The target is the bacterial small ribosomal subunit protein bS16.

Target sequence: MLRIRLSRHGRKKDPHYRVVVAEKHKAREGRFVEIVGYYNPALKPVRLKLDLDRIEHWVKQGAQPSNTVRVLINKVRQST

Starting nanobody, numbered sequentially along the chain: QVQLVESGGGSAQPGGSLRLSCAVSGSISDIHIVGWFRQAPGKQRELVARIRRVIDYINYADSVKGRFTISRDNGWNTVYLQSNSLKPEDSAVYYCNVDTDPDDDDGEDGYWGQGTQVTVSS

Predicted structure:
Amino acid sequence: MLRIRLSRHGRKKDPHYRVVVAEKHKAREGRFVEIVGYYNPALKPVRLKLDLDRIEHWVKQGAQPSNTVRVLINKVRQST
Amino acid sequence: QVQLVESGGGSAQPGGSLRLSCAVSGSISDIHIVGWFRQAPGKQRELVARIRRVIDYINYADSVKGRFTISRDNGWNTVYLQSNSLKPEDSAVYYCNVDTDPDDDDGEDGYWGQGTQVTVSS
């Protein structure tokens, strides 16, 4: 099953994340279908960008957003 | 080389309180999710509470909302569960779970403690 989830993309003291579409176990190997956003909570202001059109496409295809991604999607929608 | 040591279990009367602790030791870095699960005899293991570091989000099972509070120390080396207003239905083995994956919804690839028994008299 495809998922839309955070993937770590940074060093321990400089954490930032990509939002990716991937199968659960293939994401651990750095293998993903598509990058659909990024999230850097350490920046001021916090950097969050999501490609909502691509996310909606994958959800329609059966991809399941993680609880974290659901929270991030809501944040982006509320700020538009 | 990672060890989770749970403590604070035991017996309580209905309406009582217990404070569970989970000490995380060993060579572990980048703890992103900490939580508590429980399993009663004859039932599947269920989520009690989890903290997701990346978005600073706490998730409680509906059955414990308002009664249980999950917390952790600043260093993410100790996880707590303050369990108030205990009911016989809360009797279970409680398991600590920590995860280095920033976004693992079920804790499947995380580390588990051996469990501590909580028994609330009926």

All structures and changes in binding described here are predicted, not measured.

## Variant 1: Asp103Gln

The starting nanobody is our template, the best design so far. Its CDR3 residue Asp103 packs against target Arg5 and Leu6 and hydrogen-bonds to Ser66, Thr68 and the Leu6 backbone. For predicted binding, Asp103Gln is highly detrimental. No reliable pose emerges, suggesting that the longer, neutral glutamine cannot reproduce this network.

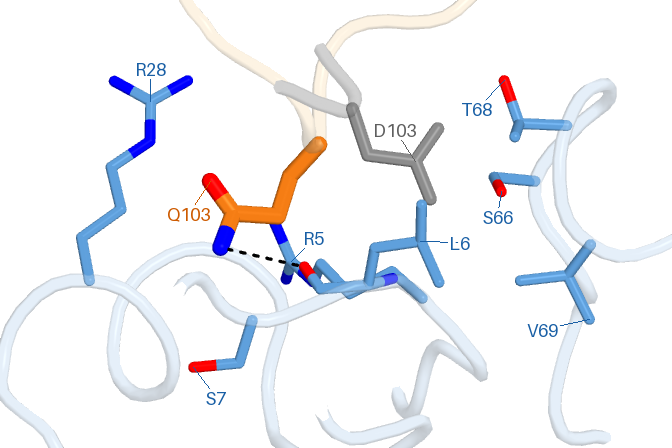
Asp103Gln near target Arg5, Leu6, Ser66 and Thr68, with the old side chain gray, the new one orange and target residues blue. In every panel, a dashed line is a polar contact in that particular model; the text follows the consensus of the predictions, so the two can differ.

## Variant 2: Asp30Tyr, Pro102Trp, Asp105Leu

Asp30, in CDR1, forms a salt bridge with target Arg8. In CDR3, Pro102 rests on target Tyr17, while Asp105 contacts Ser66 and Asn67, hydrogen-bonding to the latter's backbone. After these mutations, the binder is predicted to hold on far more loosely. Its placement is uncertain; lost polar contacts and added bulk could both contribute.

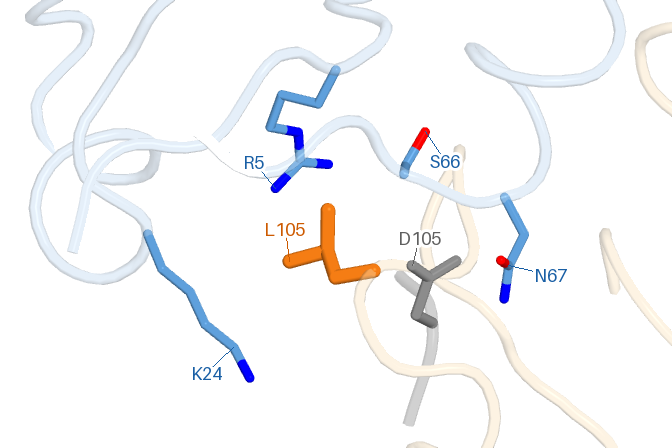
Asp105Leu beside target Ser66 and Asn67.

## Variant 3: His32Tyr, Asp103Met, Asp106Tyr

His32, in CDR1, hydrogen-bonds to target Tyr17, Asp103 holds its network, and Asp106 pairs with target Lys24. The modelled complex binds much less tightly than the template and has no dependable geometry. Methionine cannot replace aspartate's hydrogen bonds, which may be part of the cause.

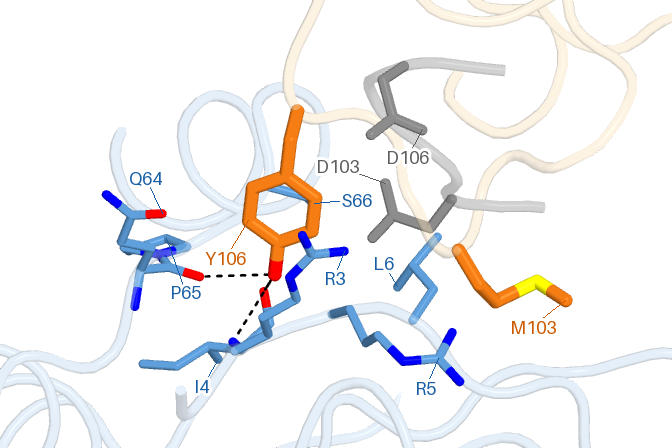
Asp103Met and Asp106Tyr near target Arg3, Arg5, Leu6 and Ser66.

## Variant 4: Arg52Lys

Arg52, in CDR2, only grazes Asn67 and Thr68 on a target helix. The change to lysine helps predicted binding, and this variant becomes the template. Lys52 hydrogen-bonds to Thr68, and binder Tyr57 now packs against Asn67. The slimmer side chain probably fits better while keeping the charge.

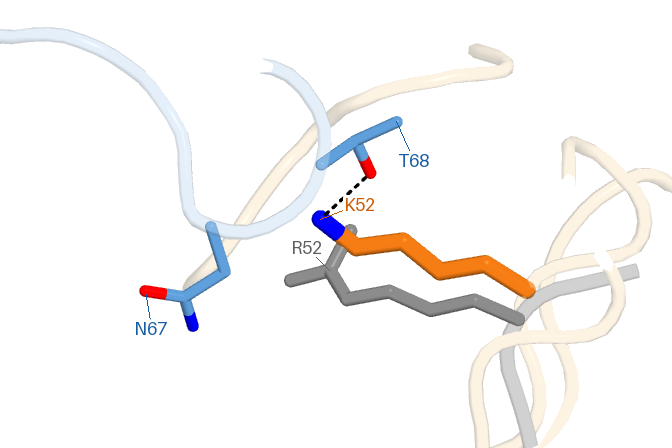
Arg52Lys beside target Asn67 and Thr68.

## Variant 5: Asp109Arg

Asp109, in CDR3, forms a salt bridge with target Arg28. As far as computed binding goes, Asp109Arg is detrimental. The new arginine lies against Arg28, so repulsion between like charges probably replaces an attraction.

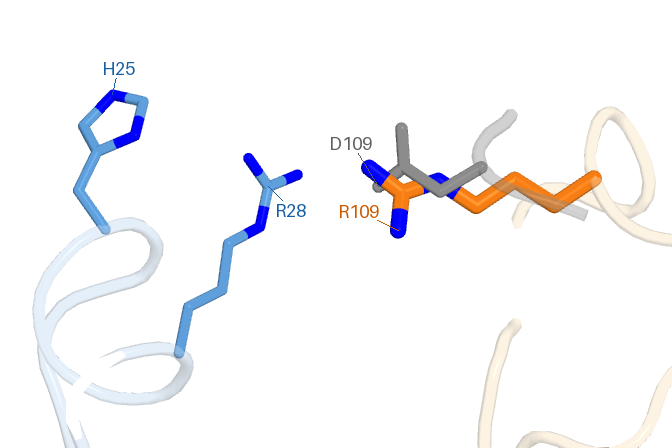
Asp109Arg beside target His25 and Arg28.

## Variant 6: Asp30Asn, Asp109Lys

These aspartates pair with target Arg8 and Arg28, respectively. With both mutated, the binder is expected to hold on far more loosely, and no trustworthy pose is found. Removing two acids and adding a lysine plausibly makes it a poorer match for this basic surface.

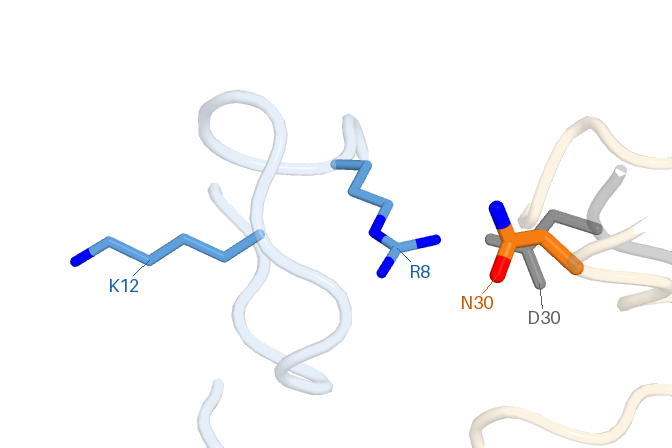
Asp30Asn near target Arg8 and Lys12.

## Variant 7: Asp109Asn

Here Asp109, the partner of target Arg28, becomes an amide of similar size. The complex is predicted to bind less tightly than the template. Asn109 hardly reaches Arg28, so the likely cost is a salt bridge lost with nothing in return.

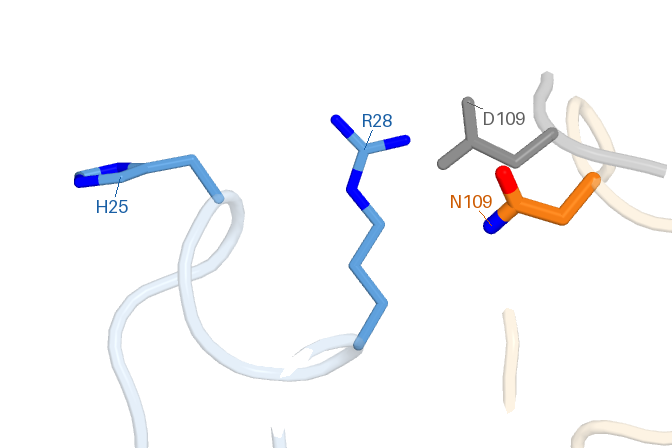
Asp109Asn beside target His25 and Arg28.

## Variant 8: Ile55Leu, Tyr57Leu

In CDR2, Ile55 packs against target Tyr39, Thr68 and Val71, and Tyr57 against Asn67 and Val71. The double change helps predicted binding and is carried forward as the template.

Leu55 contacts target Tyr39, Val71 and Leu72, while Leu57 covers Asn67, Thr68 and Val71. Binder Asp99 also gains a salt bridge with target Arg28, and binder Asp101 packs against that arginine. The leucines may fit this largely hydrophobic patch better, although their contributions cannot be separated.

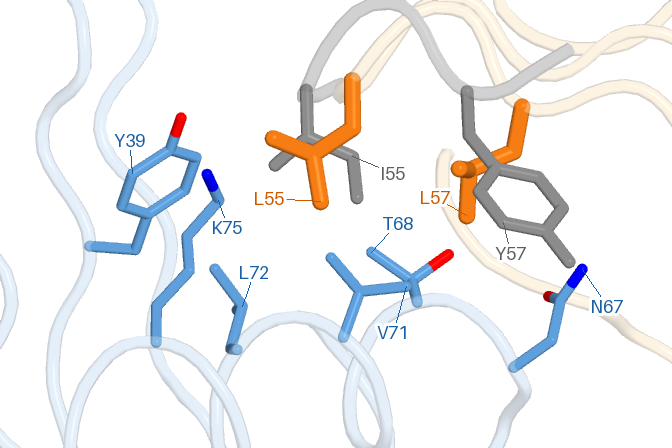
Ile55Leu and Tyr57Leu near target Tyr39, Asn67, Thr68, Val71 and Leu72.

## Variant 9: Asp30Ser, Asp105Asn

Asp30 pairs with target Arg8 and touches Lys12; Asp105 meets target Ser66 and the Asn67 backbone. For modelled binding, these mutations are strongly detrimental, leaving the pose unresolved. Both replacements are polar but neutral, which hints that charge matters at one or both sites.

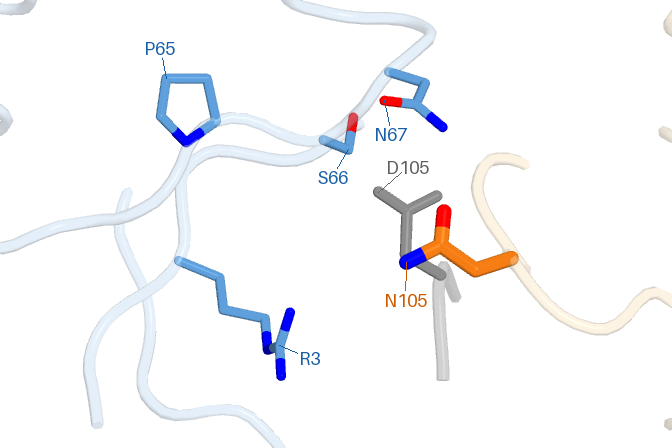
Asp105Asn near target Pro65, Ser66 and Asn67.

## Variant 10: Lys52Leu, Leu55Gly, Asp99Asn

In the template, Lys52 hydrogen-bonds to target Asn67 and Thr68, Leu55 sits on the hydrophobic patch, and Asp99 pairs with target Arg28. The mutated binder's predicted grip is far looser, with no convincing pose. It gives up hydrogen bonding, packing and charge together, so any of these could be responsible.

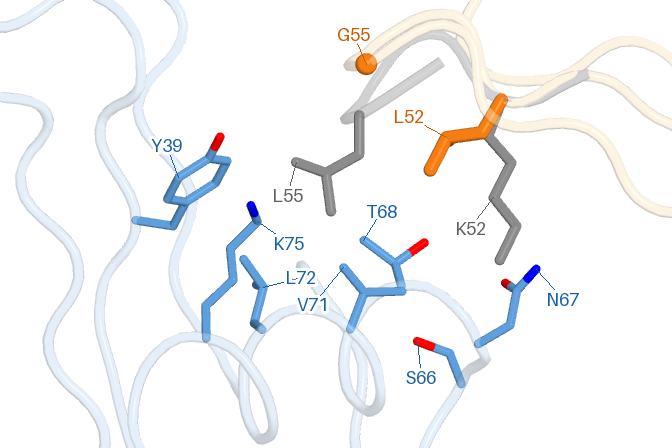
Lys52Leu and Leu55Gly, laid onto the template's pose, near target Tyr39, Asn67, Thr68 and Val71.

## Variant 11: Ser29Asp, Leu55Asp, Leu57Thr

Ser29, in CDR1, hydrogen-bonds to target Lys12, and the two leucines flank target Val71. The computed complex binds much less tightly and cannot be placed reliably. Burying a charge at position 55 is probably costly, and threonine offers less nonpolar surface than leucine.

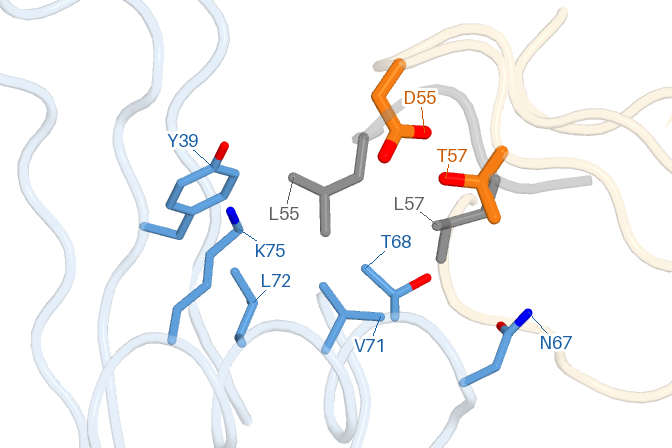
Leu55Asp and Leu57Thr, laid onto the template's pose, near target Tyr39, Val71 and Leu72.

## Variant 12: Asn59Tyr, Asp101Leu

Asn59, in CDR2, hydrogen-bonds to target Asn67, while Asp101, in CDR3, forms salt bridges with target Arg5 and Arg28. This change hurts predicted binding severely. Tyr59 merely brushes Asn67, and Leu101 keeps only the packing against Arg28. The lost polar interactions are the likely explanation.

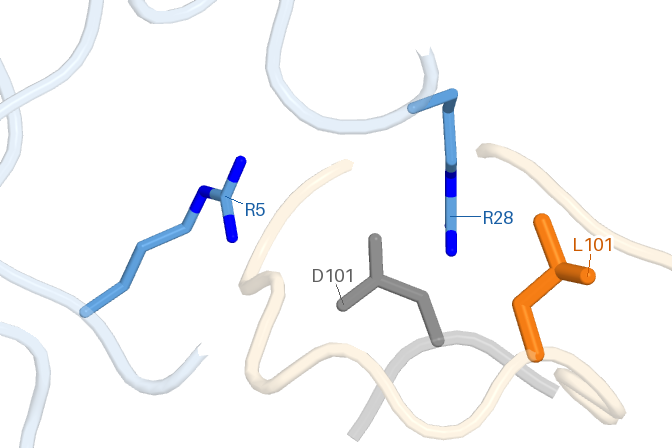
Asp101Leu beside target Arg5 and Arg28.

## Variant 13: Val54Phe, Leu55Ser, Asp103Thr

Val54, in CDR2, nestles among target Leu6, Tyr17, Tyr39 and Thr68. Leu55 covers the adjoining patch, and Asp103 bonds to target Leu6, Ser66 and Thr68. For expected binding, the combination is very detrimental, and no clear pose results. Phenylalanine may crowd its site, while the other mutations may weaken packing and hydrogen bonding.

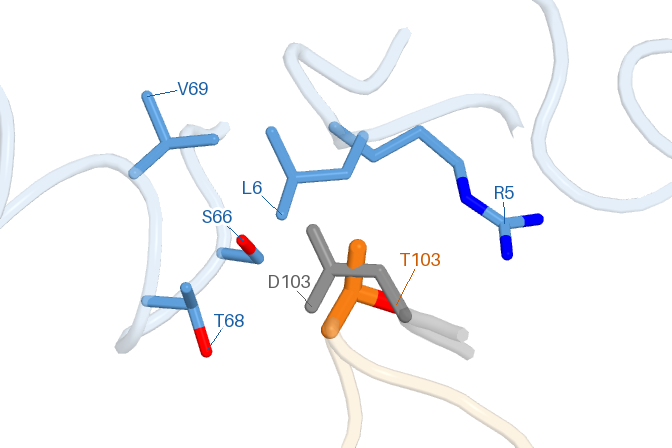
Asp103Thr near target Leu6, Ser66 and Thr68.

## Variant 14: Asp105Pro

Asp105 packs against target Ser66 and hydrogen-bonds to the Asn67 backbone. After Asp105Pro, the binder is predicted to hold on far more loosely. Pro105 loses both contacts and only skims target Arg3 and Arg5. Its ring cannot supply the hydrogen bond and may also distort the loop.

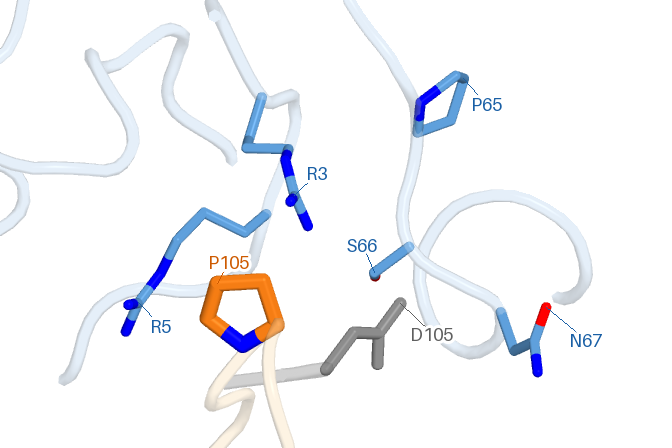
Asp105Pro near target Arg3, Arg5, Ser66 and Asn67.

## Variant 15: Leu55Lys

Leu55 lies against target Tyr39, Val71 and Leu72. With lysine here, the modelled complex binds much less tightly and its arrangement is uncertain. This single mutation suggests that the patch needs a nonpolar partner, even on a target otherwise rich in charge.

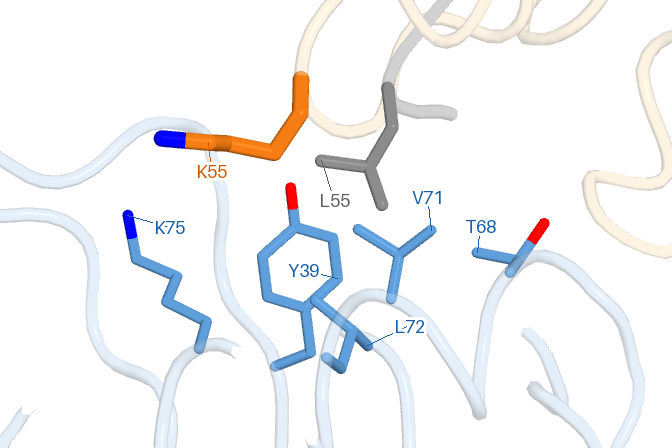
Leu55Lys near target Tyr39, Val71, Leu72 and Lys75.

## Variant 16: Pro102Ile, Asp104Thr, Asp109Tyr

In CDR3, Pro102 packs against target Ser7, Arg8 and Tyr17. Asp104 and Asp109 both pair with target Arg28, and Asp109 also hydrogen-bonds to His25. The triple change helps predicted binding, making this the template.

Ile102 adds a contact with target Leu6, whereas Thr104 scarcely touches Arg5 and Arg28. Tyr109 lies across target Lys24, His25 and Arg28, keeping the His25 hydrogen bond. Elsewhere, binder Asp30 switches from target Arg8 to Lys12, His32 bonds to Arg8, and Asn59 packs on Asn67. Binder Val54 and Asp103 lose packing on target Tyr39 and Arg5, respectively.

Broader packing may outweigh the two lost salt bridges, especially as binder Asp99 and Asp101 still engage Arg28. No single mutation can be credited.

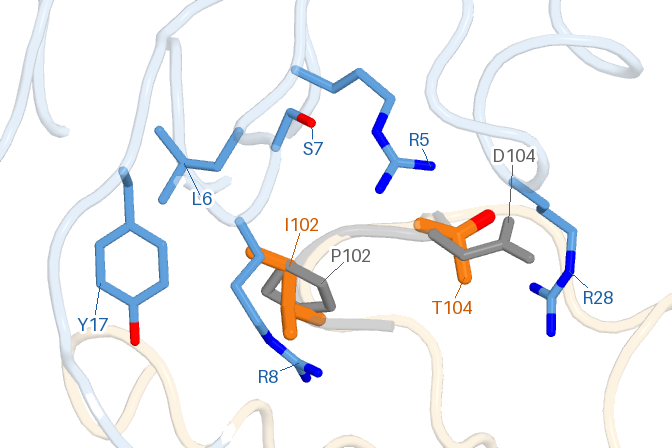
Pro102Ile and Asp104Thr near target Arg5, Leu6, Arg8, Tyr17 and Arg28.

## Variant 17: Leu55Gly, Leu57Phe, Asp99Asn

Leu55 contacts target Tyr39, Thr68, Val71 and Leu72; Leu57 contacts Asn67, Thr68 and Val71; and Asp99 pairs with Arg28. For predicted binding, these mutations are highly detrimental.

Gly55 retains only a faint contact with target Tyr39, and Asn99 has no stable partner. The binder also loses contacts from Asp30 to target Lys12, Asn59 to Asn67, and Asp103 to Arg5. Phe57 packs against target Thr68, Val71 and Leu72, but apparently cannot make up for these losses.

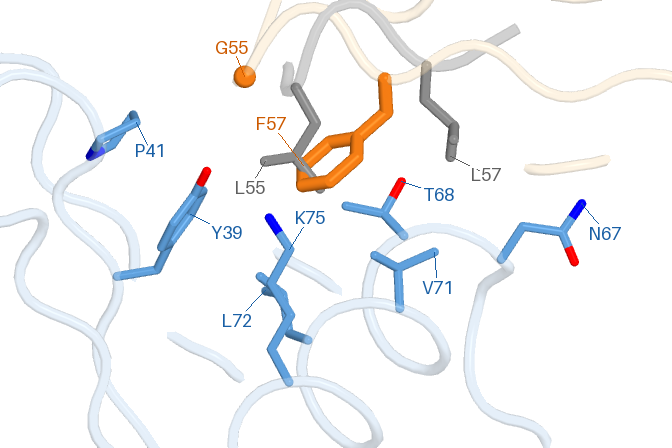
Leu57Phe and Leu55Gly near target Tyr39, Thr68, Val71 and Leu72.

## The resulting design

Variant 16 is the best overall, with a confidently modelled interface and far better predicted binding than the start. It carries Arg52Lys, Ile55Leu, Tyr57Leu, Pro102Ile, Asp104Thr and Asp109Tyr.

Final sequence: QVQLVESGGGSAQPGGSLRLSCAVSGSISDIHIVGWFRQAPGKQRELVARIKRVLDLINYADSVKGRFTISRDNGWNTVYLQSNSLKPEDSAVYYCNVDTDIDTDDGEYGYWGQGTQVTVSS

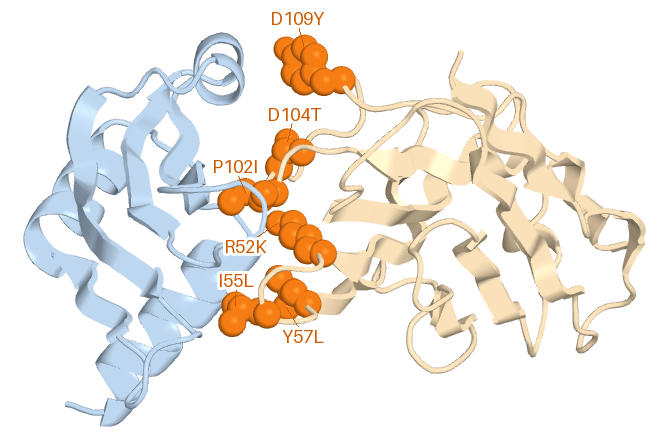
The final complex, with the target pale blue, the binder pale orange and the mutated side chains as orange spheres.

## What bS16 wants from a binder

The predictions favor aliphatic side chains at binder positions 54, 55 and 57, covering target Leu6, Tyr17, Tyr39, Thr68, Val71 and Leu72. Beside them, lysine at 52 is preferred to arginine for reaching target Thr68.

They also favor well-placed acids. Binder Asp103 and Asp105 hydrogen-bond around target Leu6 and Ser66 to Thr68, Asp99 and Asp101 engage target Arg28, and Asp101 also reaches Arg5. Binder Asp30, Asp106 and Glu108 pair with target Lys12, Arg3 and Lys24, respectively. The evidence is most direct for positions 103 and 105, which were mutated alone.

Some acids can be traded for packing, since Tyr109 against target Lys24, His25 and Arg28 is favored in combination with Ile102 and Thr104. The predictions argue against charged or very small residues at 55, a positive charge facing target Arg28, and removing an aspartate without gaining contacts in return.